The starting design was an 83-residue minibinder that laid its first helix across an Imm-5-like domain-containing protein from Actinomycetes.

Target: MSLDLSDDDRRFLGLWAADCAERVLPLFEVRAPGDSRPREAIDELRVFALGGKRTARLRTVAWAALAAAREVGDPVATAAARAAGYAAGIAYIHALATPHQVNHVLGPALSQAQARELAASDAPRVGDEEIRWAIEHASPAVREVVRRLPVGNHPGHSRRSVLLQQLETGLRG

Starting design: SDDDEDEFAAGELFVYFALLNSVDEFPGDPRPQELLDEYLREMEENEGDMEKGREVQRRTLRRVERVVEEEERRRRRRGGRRR

Co-folded model of the target and the binder:
């Protein structure tokens, strides 16, 4: 089954996702100075989100940010780089109507919250505050796209599931 | 074509994120990490061959979905029993 998901929808999501990832990018850069891969992914995503084309470079920097997350060896920096990789991946959200799609859309903000929470010695209030920020930062256009996606499945009690449930519930209004 | 490359890239990332989410959601199950490692190897081995790459994507997605379904069944059994 296919979703009715346009490139303009992906661009709305992209701007939001780029802002989420950029919010925690300093946590990566302090811990991996000289590694520009997450920043490059966010920058290339913004080019697409502001009306540019999907390019081979955007695909390359998306995978490079995910590689930076795997390589850096620091959980805070890993989460921050994942936010950038998830963000760049927004340009490539698949038009399949499955619960996996909303989790991909939520990935940048989830990773943002995880990065901040980990940096604060796992203080749950910090992650909750980041989720609230991401919800409040989402434009009406972003929220309208999320409402068209199938509802995600977050049945567990893990901290990850709690954050995802908060985020999705807040975006759907 | 550009549309084919974009569709392939979308599938590529979709499967990767499904695997990554499963690793994080089910940390006590070694299968999601094993599937992720295998996926990265298979995609590298088939670089440049979109037909085989799509086959890897579809197969890997089915395998991770099966793990998720089994884990969800375990949760329902535990959650459905009253103590």

The helix's acidic beginning met target R54 and R59, its hydrophobic middle covered target W63, L66, Y86 and Y92, and its acidic end reached target R82 and R160. All structures and outcomes here were computed, not measured. Each step mutated the template, the best binder design so far.

## Step 1: D6N

Binder D6 formed salt bridges with target R54 and R59. Carrying D6N, the binder was predicted to attach more firmly, and it became the template. N6 still lay against R54 and hydrogen-bonded to R59, suggesting that a neutral amide sufficed beside these arginines.

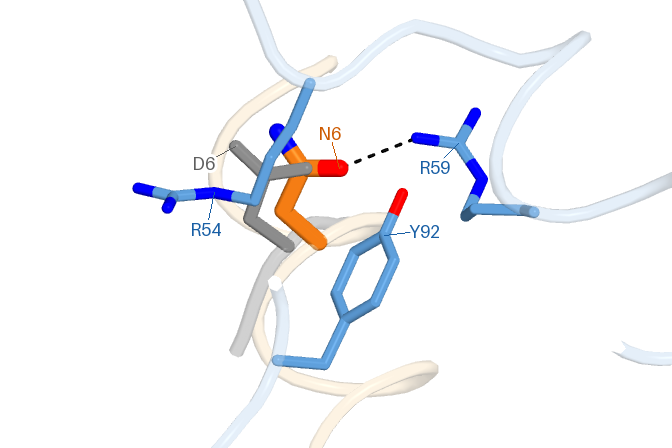
D6N beside target R54, R59 and Y92, with the old side chain gray, the new one orange and target residues blue. Here and below, any dashes link polar atoms that lie close in one sampled model; some don't hold up in repeat predictions, and the text doesn't count them.

## Step 2: F17L

Binder F17 rested on target L66, Y86 and H104. Following F17L, predicted binding was far worse than the template's. No reliable pose emerged; the smaller leucine may have underfilled this patch with its existing neighbors.

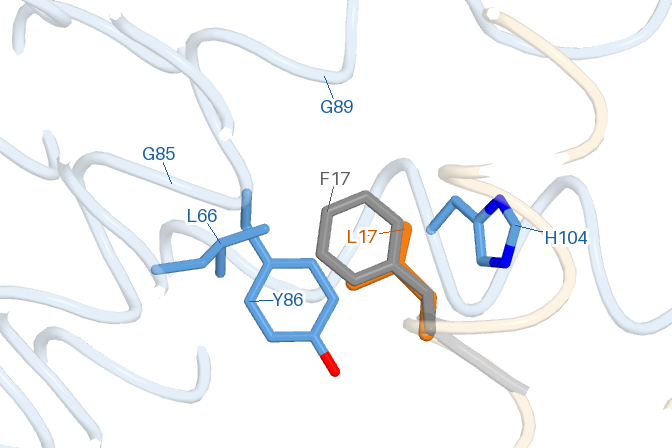
F17L laid onto the earlier pose, near target L66, Y86 and H104.

## Step 3: Y16F

Binder Y16 touched target W63 and L66 and hydrogen-bonded to target R70. Much weaker binding was computed for Y16F. The ring kept its packing, so the lost hydroxyl bond was the likely cause, although binder N6 also lost its bond to target R59.

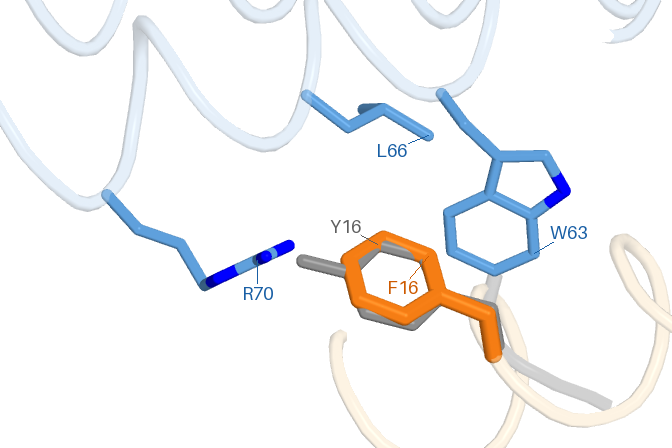
Y16F beside target W63, L66 and R70.

## Step 4: F14Y, F17L, A18T

Binder F14 contacted target H94, H100 and H104, A18 grazed the latter two, and F17 lay on target L66, Y86 and H104. The model suggested that these mutations raised affinity, and all three entered the template.

Y14 packed against target L96, H100, Q101 and H104 and hydrogen-bonded to target T98. T18 hydrogen-bonded to H104, while L17 retained the old ring's partners. The new hydroxyls may have compensated for a leucine that had been harmful alone.

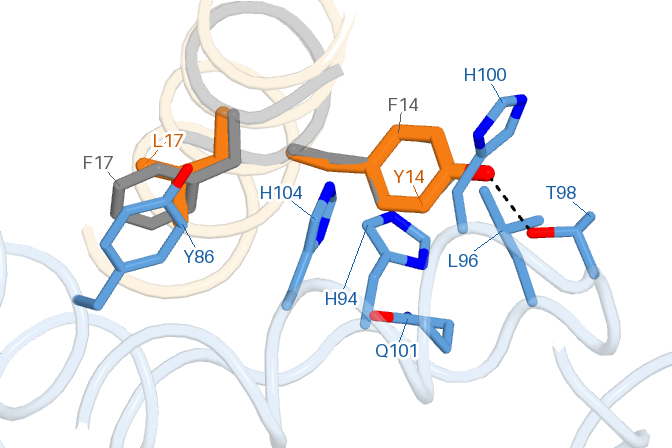
F14Y and F17L among target Y86, T98, H100 and H104.

## Step 5: N6D, Y14F, L17G

Binder N6 and Y14 hydrogen-bonded to target R59 and T98, respectively, and L17 covered the patch around target Y86. With these mutations, predicted binding was severely impaired. The binder could not be placed with confidence, plausibly because it lost a hydroxyl and gained glycine, which packs poorly and destabilizes helices.

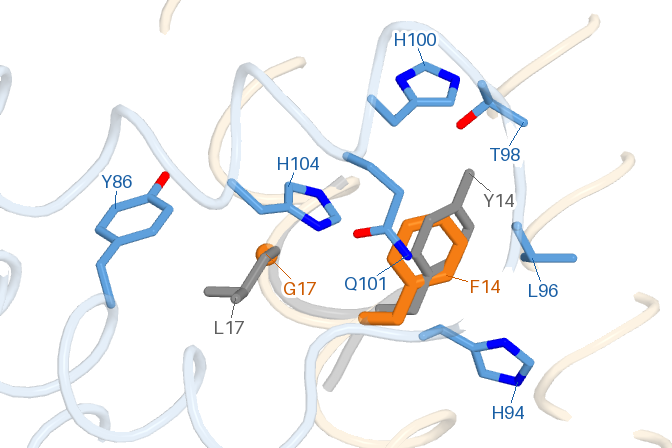
Y14F and L17G laid onto the earlier pose, near target Y86, T98 and H104.

## Step 6: G11R, L17F, N21D

Binder G11 skimmed target H94, L17 met target L66, Y86 and H104, and N21 hydrogen-bonded to target Y86 and R160. The variant was expected to attach about as firmly as the template, which was retained.

R11 reached H94, F17 added target G85 and G89, and D21 formed a salt bridge with R160. Binder D24 switched its salt bridge from target R82 to R160. The contacts did not explain why no gain followed.

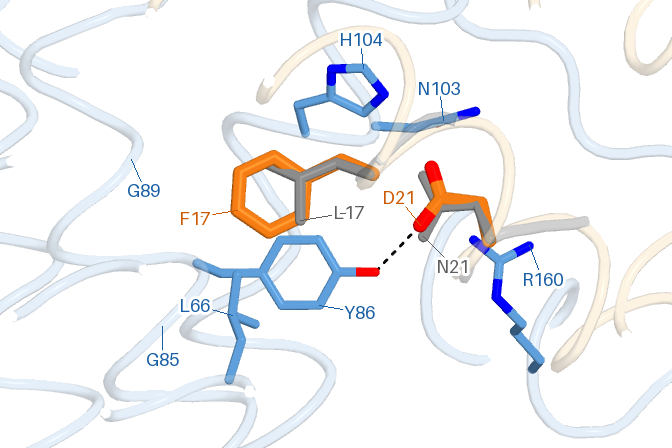
L17F and N21D near target L66, Y86, H104 and R160.

## Step 7: E12A, N21D, E25N

Binder E12 leaned on target W63, N21 bonded to target Y86 and R160, and E25 paired with that arginine. Following these mutations, the target was predicted to be bound better, and the variant became the template.

A12 still touched W63, D21 took over the R160 salt bridge, and N25 hydrogen-bonded to R160, which binder D24 also engaged. Since N21D had accompanied no gain in step 6, it may have needed a neutral residue 25 to limit charge crowding, or E12A may have helped.

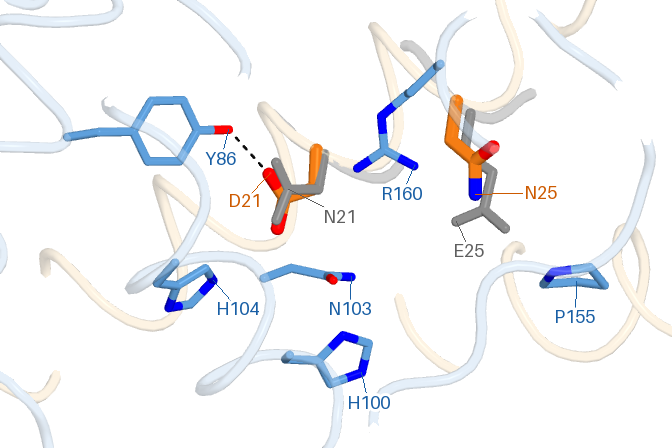
N21D and E25N near target Y86 and R160.

## Step 8: E5D, A9V, A12E

Binder E5 and A9 touched target R59, A9 also met target Y92, and A12 met target W63. Far weaker binding was computed for this combination, with no dependable pose. Glutamate had been tolerated at position 12 earlier, so crowding by the branched valine was one plausible cause.

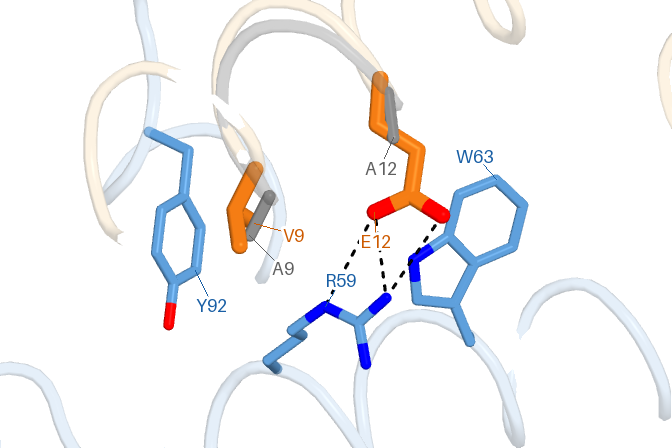
A9V and A12E beside target R59, W63 and Y92.

## Step 9: E5W, Y14L, E65Q

Binder E5 lay against target R59, Y14 bonded to target T98, and E65, in helix 3, brushed target H100. The model suggested that these mutations left affinity much lower. Placement was uncertain, but leucine could supply neither tyrosine's ring nor its hydroxyl, a possible reason.

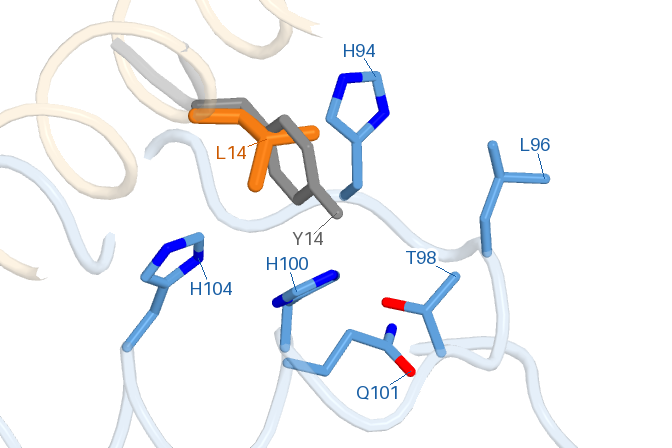
Y14L near target L96, T98, H100 and H104.

## Step 10: L13F, Y16L, T18F

Binder L13 sat against target W63 and Y92, while Y16 and T18 bonded to target R70 and H104, respectively. Carrying these mutations, the binder was greatly impaired in predicted binding. F13 added target A62 and G89, but L16 kept only target L66 and F18 scarcely reached target H100. The losses probably outweighed the extra packing.

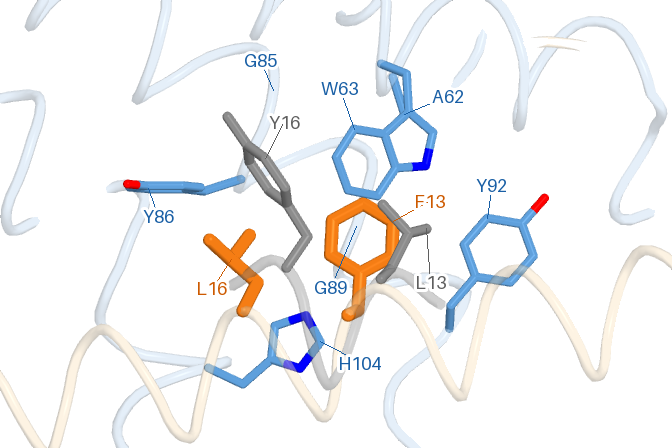
L13F and Y16L near target A62, W63, G89 and Y92.

## Step 11: N6M, L13V, R75L

Binder N6 hydrogen-bonded to target R59 and the backbone of target R54. L13 touched target W63 and Y92, and R75, in helix 3, grazed target P155 and S161. The variant was predicted to attach far less firmly and had no trustworthy pose. Methionine's lack of an amide and valine's shorter reach may both have contributed.

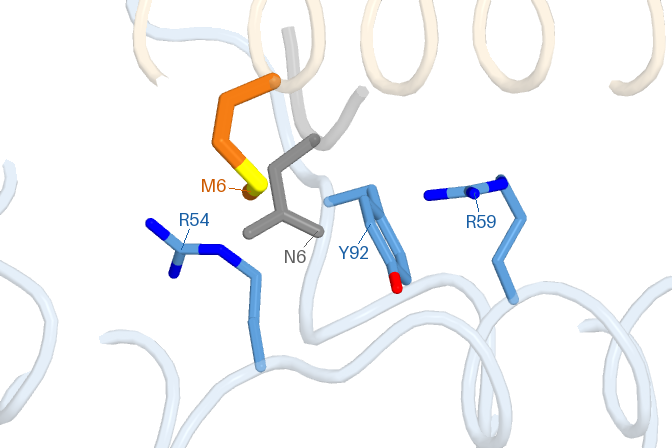
N6M beside target R54, R59 and Y92.

## Step 12: L17F, N25A, L40F

Binder L17 adjoined target Y86, N25 bonded to target R160, and L40, in helix 2, touched target R70. Following these mutations, modelled binding was worse than the template's. F17 again added target G85 and G89, and F40 stayed on R70. A25 touched R160 without a hydrogen bond, which perhaps explained the decline.

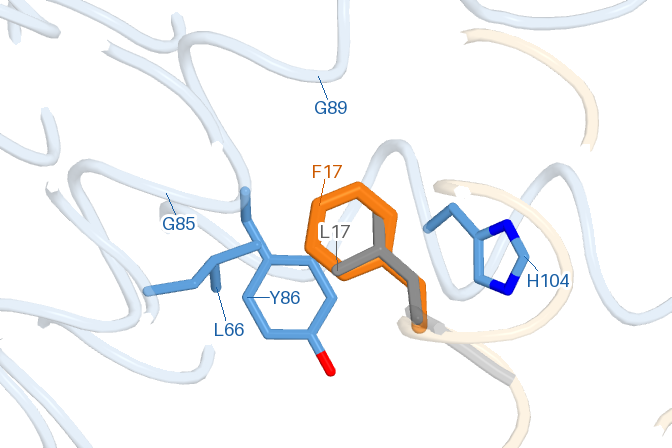
L17F among target L66, G85, Y86, G89 and H104.

## Step 13: A10S, Y16H, E65Y

Binder A10 nestled against target Y92 and H94, Y16 spanned target W63, L66 and R70, and E65 skimmed target H100. Computed binding was much weaker, and the pose was unresolved. The shorter histidine may have missed R70, consistent with step 3.

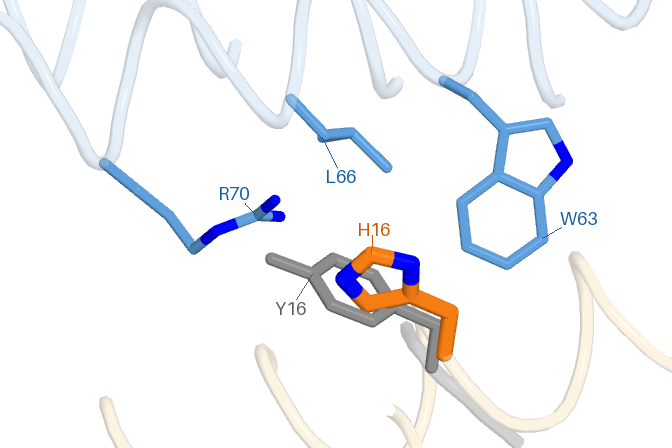
Y16H beside target W63, L66 and R70.

## Step 14: G11F, T18M, L36Y

Binder G11 brushed target H94, T18 bonded to target H104, and L36, in helix 2, had no stable target contact. The model put affinity far lower and offered no reliable placement. Losing threonine's hydroxyl or adding bulk could have been responsible.

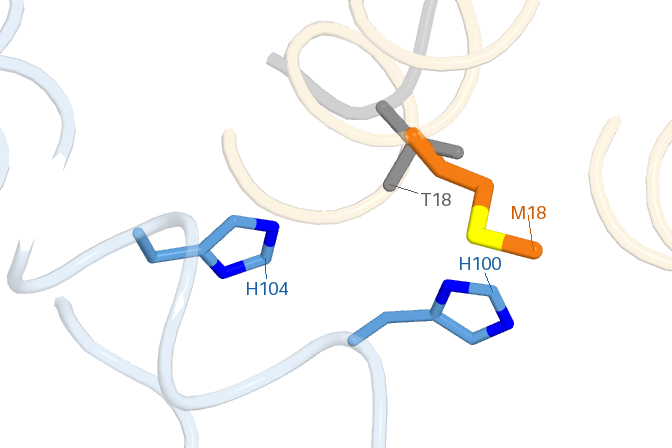
T18M beside target H100 and H104.

## Step 15: E5R, L20F, D21A

Binder E5 touched target R59, L20 rested on target R82 and Y86, and D21 linked target Y86 and R160. With these mutations, predicted binding was sharply impaired, leaving the pose uncertain. Removing acids and adding a positive charge probably suited this arginine-rich surface poorly.

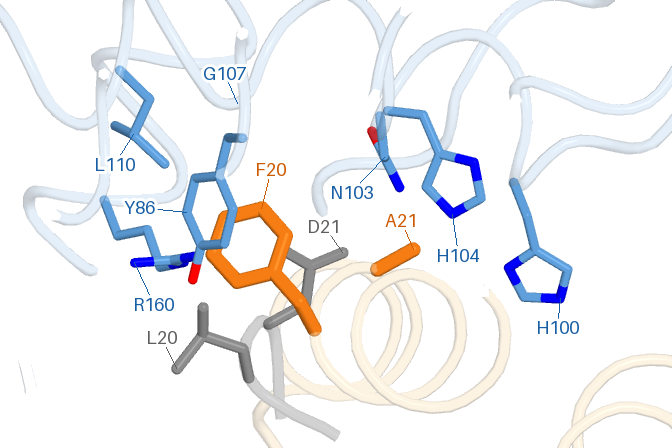
L20F and D21A near target Y86, L110 and R160.

## Step 16: E5L, G11S, Y14D

Binder E5 met target R59, G11 grazed target H94, and Y14 lay against the target's L96–H104 region. The variant was expected to attach much less firmly. S11 and D14 hydrogen-bonded to H94 and H104, respectively, while L5 hardly reached R59. The new bonds apparently could not replace tyrosine's broad contact.

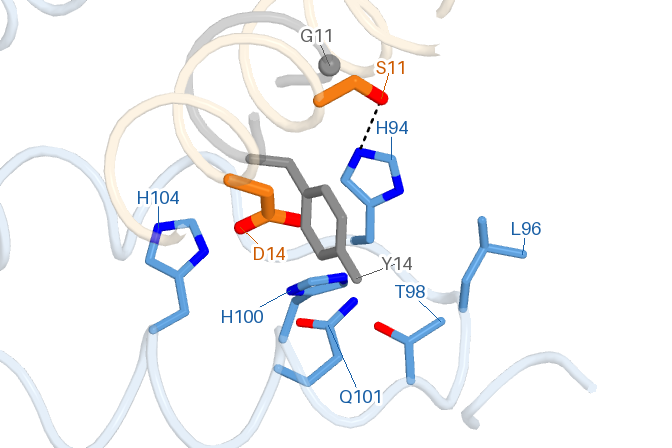
Y14D and G11S near target H94, T98 and H104.

## Step 17: D2E, L13F, Y14A

Binder D2 paired with target R59, L13 contacted target W63 and Y92, and Y14 bonded to target T98. Following these mutations, the target was predicted to be bound far worse. E2 kept the salt bridge and F13 spread further, but A14 only brushed target H104. Binder L17 and T18 also lost contacts, suggesting that tyrosine had helped seat its neighbors.

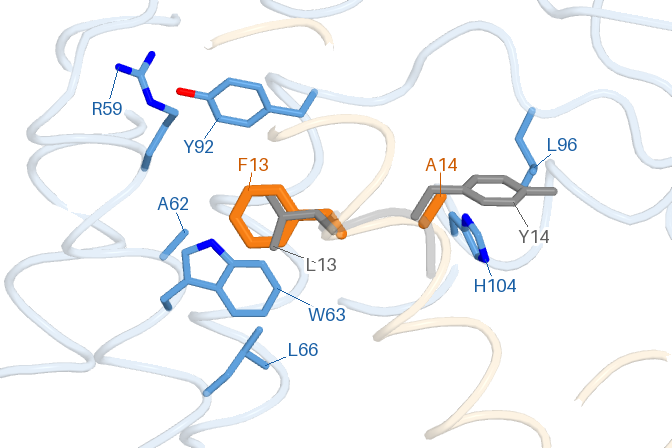
L13F and Y14A near target W63, L66, Y92 and H104.

## Step 18: N25L, E65D, R75K

Binder N25 bonded to target R160, while E65 lightly touched target H100, and R75 target P155 and S161. Much weaker binding was computed for these mutations. The pose shifted, none of the new residues held a steady contact, and binder D24 lost its bond to target Q114. Leucine probably disrupted the polar network around R160.

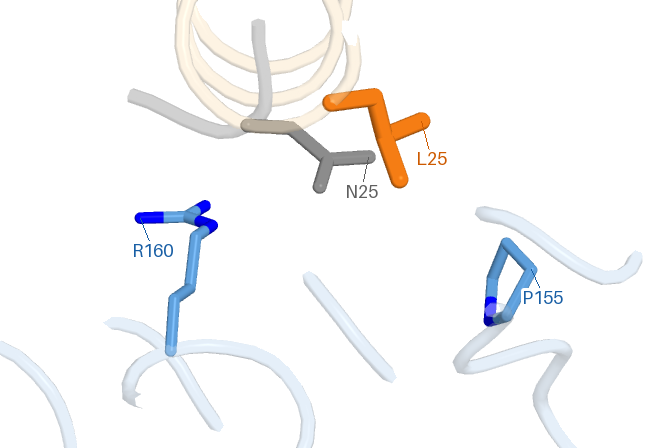
N25L near target P155 and R160.

## What the predictions favored

The best design came from step 7. It carried D6N, E12A, F14Y, F17L, A18T, N21D and E25N, had a confidently modelled interface, and was predicted to bind far better than the start.

Final design: SDDDENEFAAGALYVYLTLLDSVDNFPGDPRPQELLDEYLREMEENEGDMEKGREVQRRTLRRVERVVEEEERRRRRRGGRRR

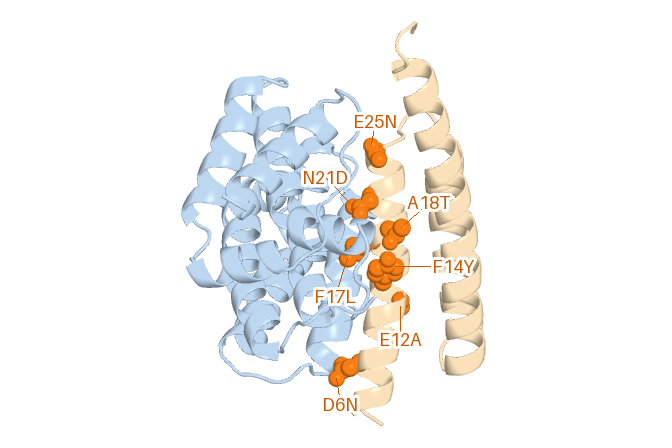
The final complex, with the target pale blue, the binder pale orange and side chains changed from the start as orange spheres.

Binder helix 1 carried the interface. The predictions favored small alanines at 9, 10 and 12 and leucines at 13, 17 and 20, although L17 succeeded only alongside Y14 and T18. Around this hydrophobic center they favored hydroxyl-bearing Y14, Y16 and T18, directed at target T98, R70 and H104. Toward the ends they favored acids mixed with amides: binder D2 and N6 near target R59, and binder D21, D24 and N25 near target R160.

They disfavored removing either tyrosine, adding bulk at 9 or 18, and making 6, 21 or 25 hydrophobic. Only positions 6, 16 and 17 were mutated alone, so the other preferences remained inferences from combined changes.